Student: What is the starting design, and how does it sit on its target?

Tutor: It is a 63-residue minibinder against a bacterial PIN domain-containing protein. The structures and binding effects here are computed, and only experiments could confirm them.

Student: Here is the target: MKRISSVLLDNSFCMRLLKSDDEFHQNAKDYFEYFLENGIEMYLSTIVVSEYAVGDNPDNLLSLNAFRLLEFDYADAKIAGGFFLELKGNETLRESEQRKVIINDIKLFSQIHNRKIEAYITKDRKSLGKMIEPLGKSHNLKFEFIDLTIPLNDKLGRLF

And the starting binder: QRRRRNRLILIIWREIDASGLEFSSSEKRQFFQEVLEELDDDDSDADVRRRIRRRLRRIRRRR

This is the structural model for those sequences.
């Protein structure tokens, strides 16, 4: 079974990692410890930083010293433009999610693609599959999807 | 290097959790910063754990 060496962290994971009273805090904690134990590189996008900053100082997150920070650069932006074009006019996608959430998801997918990141951890939503599947066909977007709501032990059984 | 750094992060992270103390995100930030600055490359994991536990006992006493 092929193992992952890298993961991009969504804001939903980051918020829950540091919020001890959250329903999914224990799941986030277990994944975080697993990534560290297994030398899986944890990437943190500045797009996610901007989302995190709404609810908490992102310096608190970065101080864990566990993340590799990714800026949204020119190459990411070009790829994101192609992804937006592919998904243009998908009304079901827009009706199922806030537009700014969808825009940021697509930018994160461009970073996953551009940087060859192997996994994405987030809380699952209806809109994610509606973006990932067509982009897989049109642009060969590939990564392991990790649903934060699934406990680590259940996920590892599926990876092995 | 990175594997040792990851191990040290795990030790600090797990010791905070095992302490039973409630830390805000900013309190965790301060704790991580102070501990990581203090640690010597030569420190054993056991020595690292002892230093962290001593700090946590001081914090518990002051609360």
């Amino acid at each position: 079974m092929k193992r992952i060496s890298s993961v991009l962290l969504d804001n939903s994971f980051c918020m829950r990692l540091l919020k001890s009273d959250d329903e999914f805090h224990q799941n986030a904690k277990d994944y975080f410890e697993y990534f560290l134990e297994n030398g899986i590189e944890m990437y943190l996008s500045t797009i996610v930083v901007s989302e995190y900053a709404v609810g908490d100082n992102p310096d608190n997150l970065l101080s864990l010293n566990a993340f590799r920070l990714l800026e949204f650069d020119y190459a990411d932006a070009k790829i994101a433009g192609g992804f937006f074009l592919e998904l243009k006019g998908n009304e079901t996608l827009r009706e199922s999610e806030q537009r700014k959430v969808i825009i940021n998801d697509i930018k994160l997918f461009s970073q996953i693609h551009n940087r060859k990141i192997e996994a994405y951890i987030t809380k699952d939503r209806k809109s994610l599959g509606k973006m990932i599947e067509p982009l897989g066909k049109s642009h060969n977007l590939k990564f392991e999807f990790i649903d934060l709501t699934i406990p680590l032990n259940d996920k590892l059984g599926r990876l092995f | 290097q990175r594997r040792r750094r990851n191990r040290l992060i795990l030790i600090i992270w797990r010791e905070i959790d095992a302490s039973g103390l409630e830390f805000s995100s900013s309190e965790k930030r301060q704790f991580f910063q102070e501990v990581l600055e203090e640690l010597d490359d030569d420190d054993s994991d056991a020595d690292v754990r002892r230093r962290i536990r001593r700090r946590l006992r001081r914090i518990r006493r002051r609360r």

Tutor: The binder uses two helices. On the first, Ile9, Leu10 and Trp13 lie against a partly hydrophobic target surface, flanked by salt bridges from Arg2, Arg14 and Asp17. On the second, Ser25, Arg29 and Phe32 meet the target around Asn60 and Leu64. This is our template, and any design predicted to bind better replaces it.

Student: How does L10F affect recognition? The binder's Leu10 rests against target Glu33, Leu36 and Glu37.

Tutor: Predicted recognition suffers badly. Phenylalanine touches the same residues, but the binder's Arg14 loses its salt bridge to target Glu37. The ring is probably too bulky here.

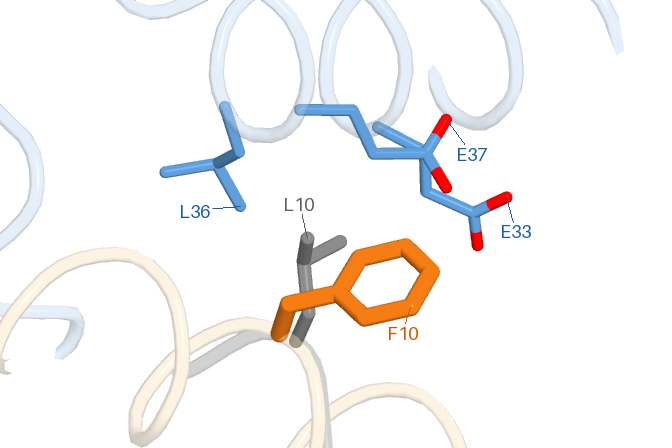
L10F, with the old side chain in gray, the new in orange, and target Glu33, Leu36 and Glu37 in blue. In every panel, a dashed line is a polar contact in that particular model; the text goes by what most predictions agree on, which may be fewer bonds.

Student: Is the binder improved by S25E? Ser25 touches target Leu18 and hydrogen-bonds to Asp56 and Asn60.

Tutor: It appears not; predicted binding worsens sharply. Glutamate trades those hydrogen bonds for one to target Asn57 and lies near Asp59, where like charges probably repel.

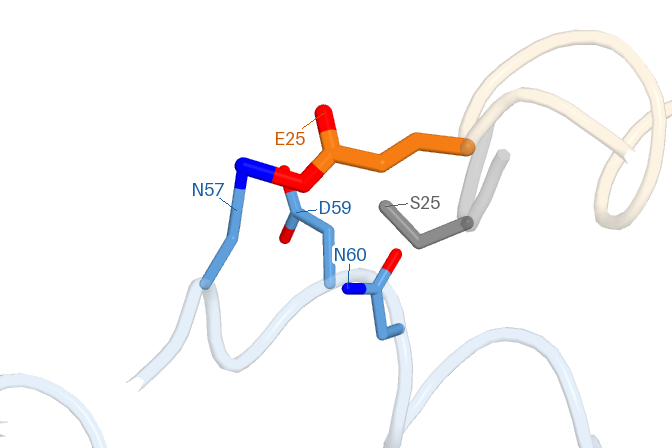
S25E near target Asn57, Asp59 and Asn60, with the old binder laid onto the new pose.

Student: Arg5 hydrogen-bonds to the backbone of target Asn65. Does R5Q compromise binding relative to the template?

Tutor: No, it's a predicted improvement, and becomes the template. Glutamine only grazes Asn65, so the hydrogen bond seems dispensable, though the contacts don't explain the gain.

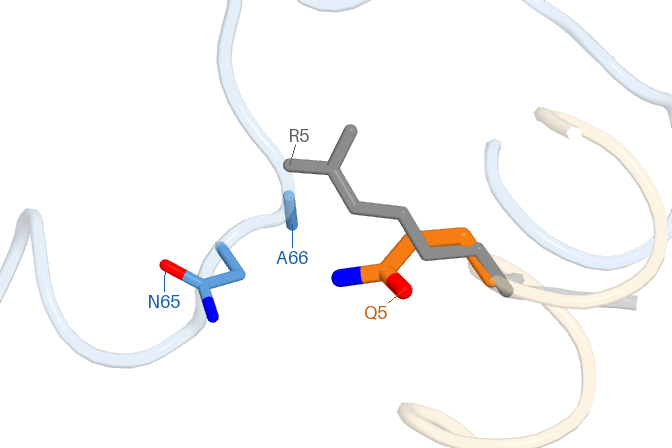
R5Q beside target Asn65 and Ala66.

Student: The binder's own Leu36 leans on target Asn65. Would L36P disrupt binding?

Tutor: No, modelled binding looks undisturbed, and the template stays. Proline makes no lasting contact and tends to distort helices, so this position probably contributes little.

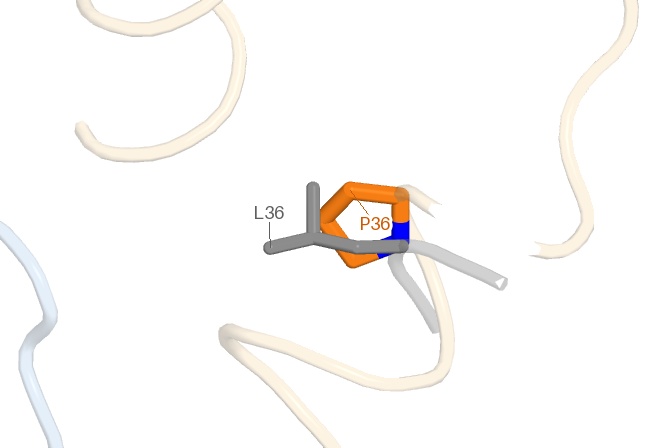
L36P, with the old binder laid onto the new pose and no target residue close enough to draw.

Student: True or false: L10E, replacing the leucine against target Glu33, Leu36 and Glu37, would cost some binding.

Tutor: True, the predicted loss is large, and no reliable bound arrangement emerges. A carboxylate would probably be repelled by both glutamates and cover the target's leucine poorly.

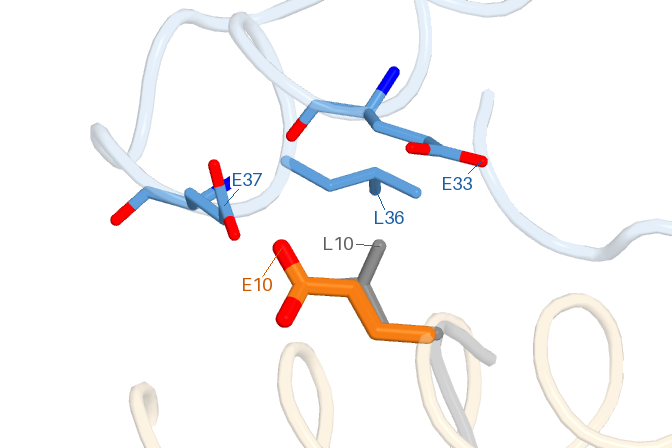
L10E laid onto the earlier design's pose, with target Glu33, Leu36 and Glu37.

Student: Help me understand I9Y, D17E and R29K together. Ile9 touches target Leu36, Asn65 and Ala66, while Asp17 pairs with target Lys29, and Arg29 with Asp59.

Tutor: Predicted recognition suffers greatly, and the binder's placement becomes uncertain. Charges are conserved, so crowding by tyrosine is plausible, but no mutation can be singled out.

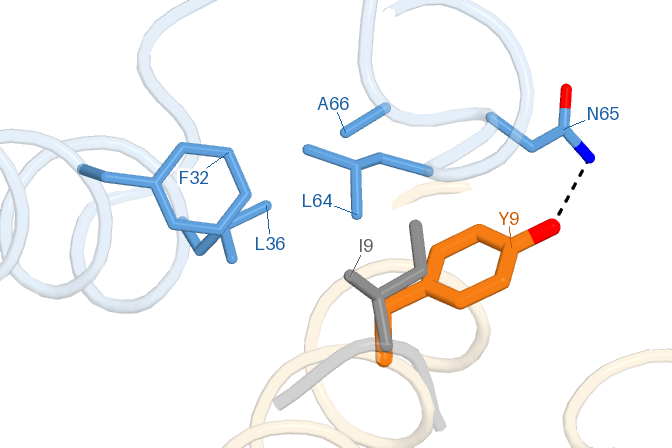
I9Y with target Phe32, Leu36, Leu64, Asn65 and Ala66.

Student: Does N6F improve the binder? Asn6 sits against target Leu36.

Tutor: Apparently not; the prediction hardly changes, so we keep asparagine. Phenylalanine also reaches target Gly39, suggesting room for a ring but little reward.

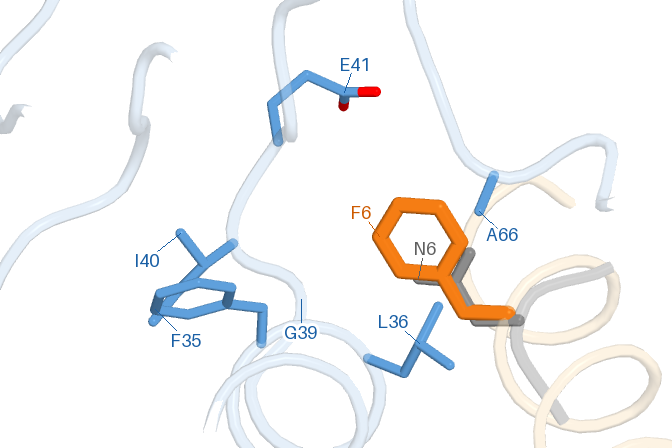
N6F with target Phe35, Leu36, Gly39, Ile40, Glu41 and Ala66.

Student: With Gln5 in the template, does L10F compromise binding? Leu10 still meets target Glu33, Leu36 and Glu37.

Tutor: Yes, severely, in the prediction. The ring keeps those neighbours, but the bridge from Arg14 to target Glu37 again disappears, supporting the idea of crowding.

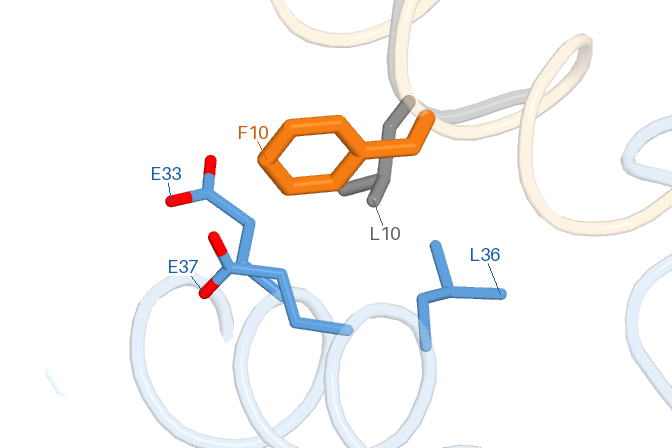
L10F on the Gln5 template, with target Glu33, Leu36 and Glu37.

Student: Lys28 just brushes target Leu18. Would K28E disrupt binding?

Tutor: Yes, a major disruption is predicted. Glutamate brushes Leu18 too, while the binder's Trp13 and Ser25 lose touch with it. The contacts explain little; negative charge may be unwelcome near this acidic surface.

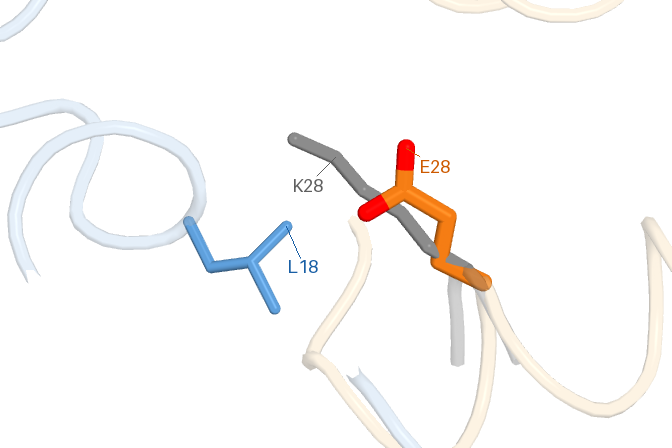
K28E beside target Leu18.

Student: Arg2 pairs with target Glu41, Ile9 touches Leu36, Asn65 and Ala66, and the binder's Phe32 meets Leu64. True or false: combining R2I, I9N and F32Y would cost binding.

Tutor: True, much of the predicted binding is lost. Ile2 cannot form the salt bridge, Asn9 hydrogen-bonds to the backbone of target Leu64 and Asn65, and Tyr32 still meets Leu64. The new bonds may not repay the lost hydrophobic and charged contacts, but the blame cannot be divided.

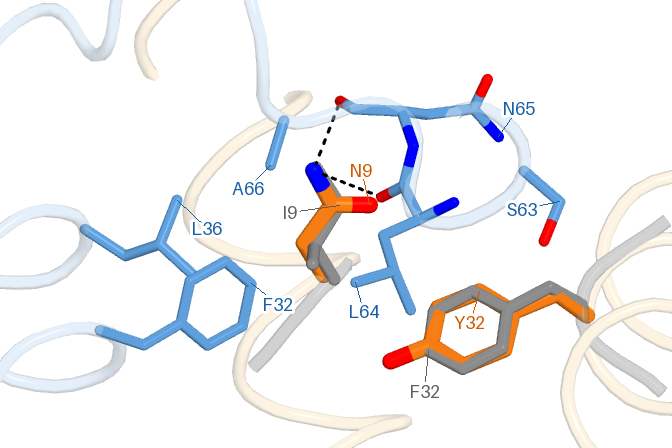
I9N and F32Y with target Phe32, Leu36, Ser63, Leu64, Asn65 and Ala66.

Student: What does L10I do to recognition, given Leu10's contacts with target Glu33, Leu36 and Glu37?

Tutor: Predicted recognition falls steeply. Isoleucine keeps Leu36 and Glu37 but misses Glu33. It matches leucine in size yet branches nearer the backbone, so shape seems to matter alongside hydrophobicity.

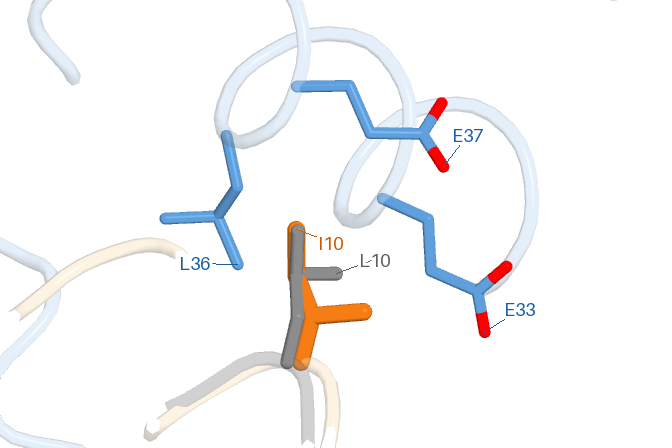
L10I with target Glu33, Leu36 and Glu37.

Student: Is the binder improved by D17S, S26D and F32Y? Asp17 pairs with target Lys29, Ser26 skims Asn60, and Phe32 touches Leu64.

Tutor: It appears not; modelled binding is far weaker. Ser17 and Asp26 find no stable partner, while Tyr32 stays on target Leu64. The lost salt bridge, the acid at 26 or tyrosine's hydroxyl could each contribute.

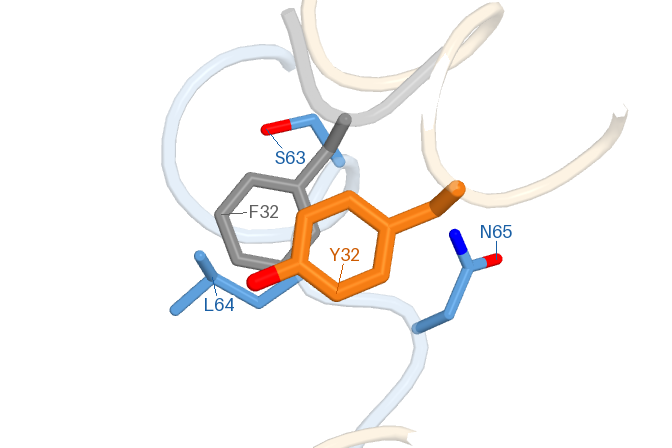
F32Y with target Ser63, Leu64 and Asn65.

Student: Does F32L alone compromise binding? The binder's ring lies against target Leu64.

Tutor: Yes, heavily, according to the prediction, which settles on no dependable pose. Leucine is hydrophobic too, but probably lacks the ring's reach and broad face.

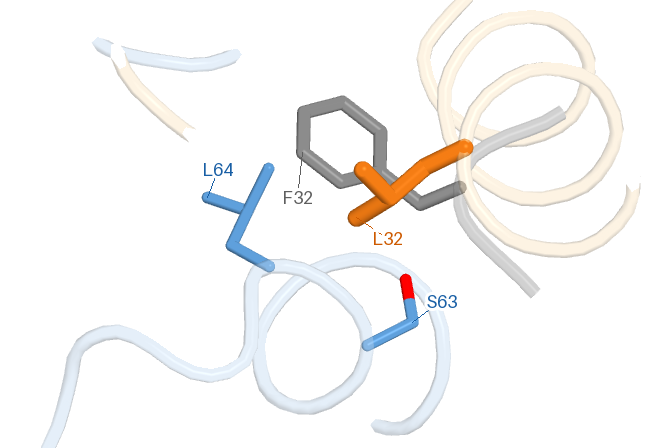
F32L with target Ser63 and Leu64.

Student: Would F32M, replacing that same ring on target Leu64, disrupt binding?

Tutor: Yes, predicted binding is badly disrupted. Methionine makes only glancing contact with target Ser63 and Leu64, suggesting a flexible chain cannot replace the flat ring.

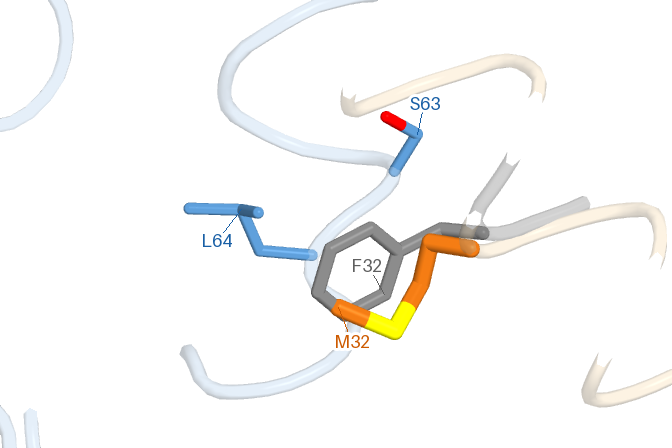
F32M with target Ser63 and Leu64.

Student: True or false: L36Y, where the binder's leucine touches target Asn65, would cost binding.

Tutor: False; predicted binding is retained, without a gain, so leucine stays. Tyrosine keeps the Asn65 contact. With proline also tolerated, this looks like a permissive edge.

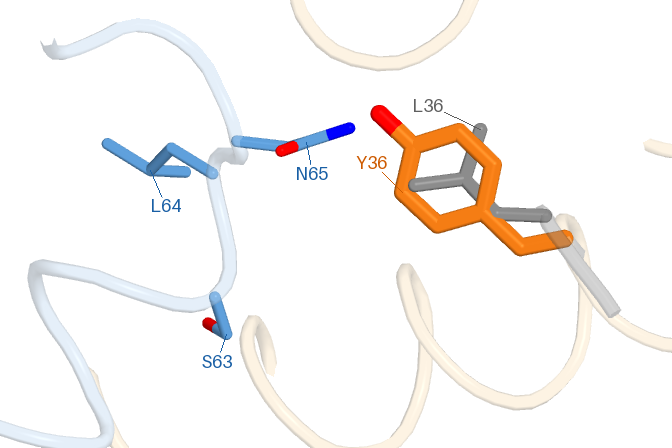
L36Y with target Ser63, Leu64 and Asn65.

Student: How do R7Q, E22K and R29G together affect recognition? Arg7 and the loop's Glu22 have no regular target contact, while Arg29 touches target Asn60 and Ser63 and pairs with Asp59.

Tutor: Predicted recognition improves, and all three are carried forward. Gln7 and Lys22 remain out of contact, and Gly29 scarcely reaches Asn60 and Ser63. The salt bridge to Asp59 seems dispensable here, but the contacts don't explain the gain, and no single mutation can take credit.

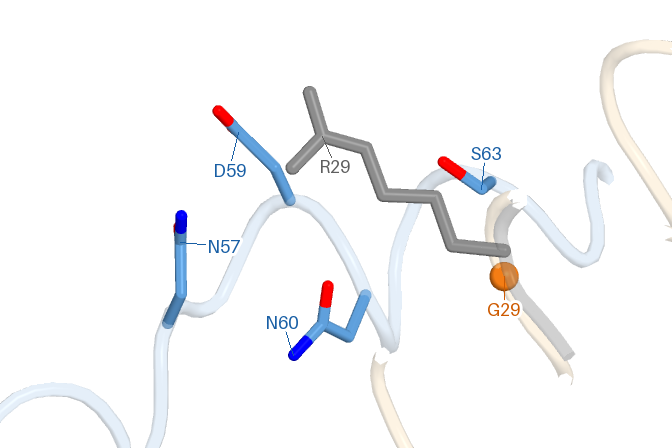
R29G with target Asn57, Asp59, Asn60 and Ser63.

Student: Which design is best overall?

Tutor: That one, carrying R5Q, R7Q, E22K and R29G. It is predicted to bind far better than the start, with a confidently modelled interface.

Its sequence is: QRRRQNQLILIIWREIDASGLKFSSSEKGQFFQEVLEELDDDDSDADVRRRIRRRLRRIRRRR

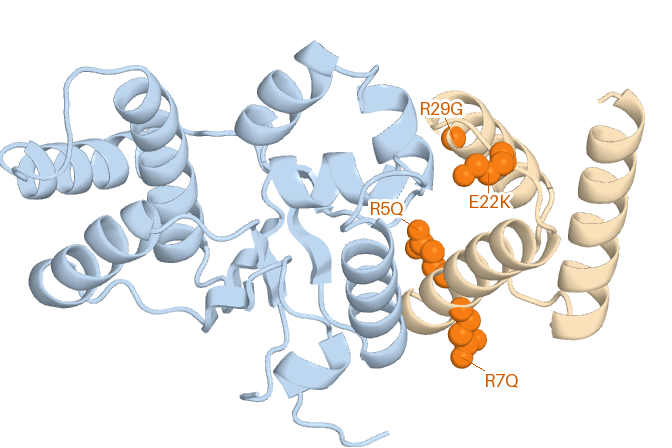
The final complex, with the target pale blue, the binder pale orange, and side chains that differ from the start as orange spheres.

Student: So what does this target want from a binder?

Tutor: The predictions favor closely fitting hydrophobic side chains: leucine at binder position 10, against target Glu33, Leu36 and Glu37, and phenylalanine at 32, against Leu64. Trp13 spans target Leu17, Lys29, Phe32 and Glu33, though its importance is untested.

Around these, the best design keeps small, polar Ser25 bonded to target Asp56 and Asn60, Ile9 against Ala66, and salt bridges from Arg2 to target Glu41, Arg14 to Glu33 and Glu37, and Asp17 to Lys29. Of these, only Ser25 is tested alone.

Binder positions 6 and 36 look tolerant, glutamine is favored over arginine at 5, and Gln7, Lys22 and Gly29 are favored as a set. The predictions argue against glutamate at 10, 25 or 28, and against assuming one hydrophobic residue can replace another at 10 or 32.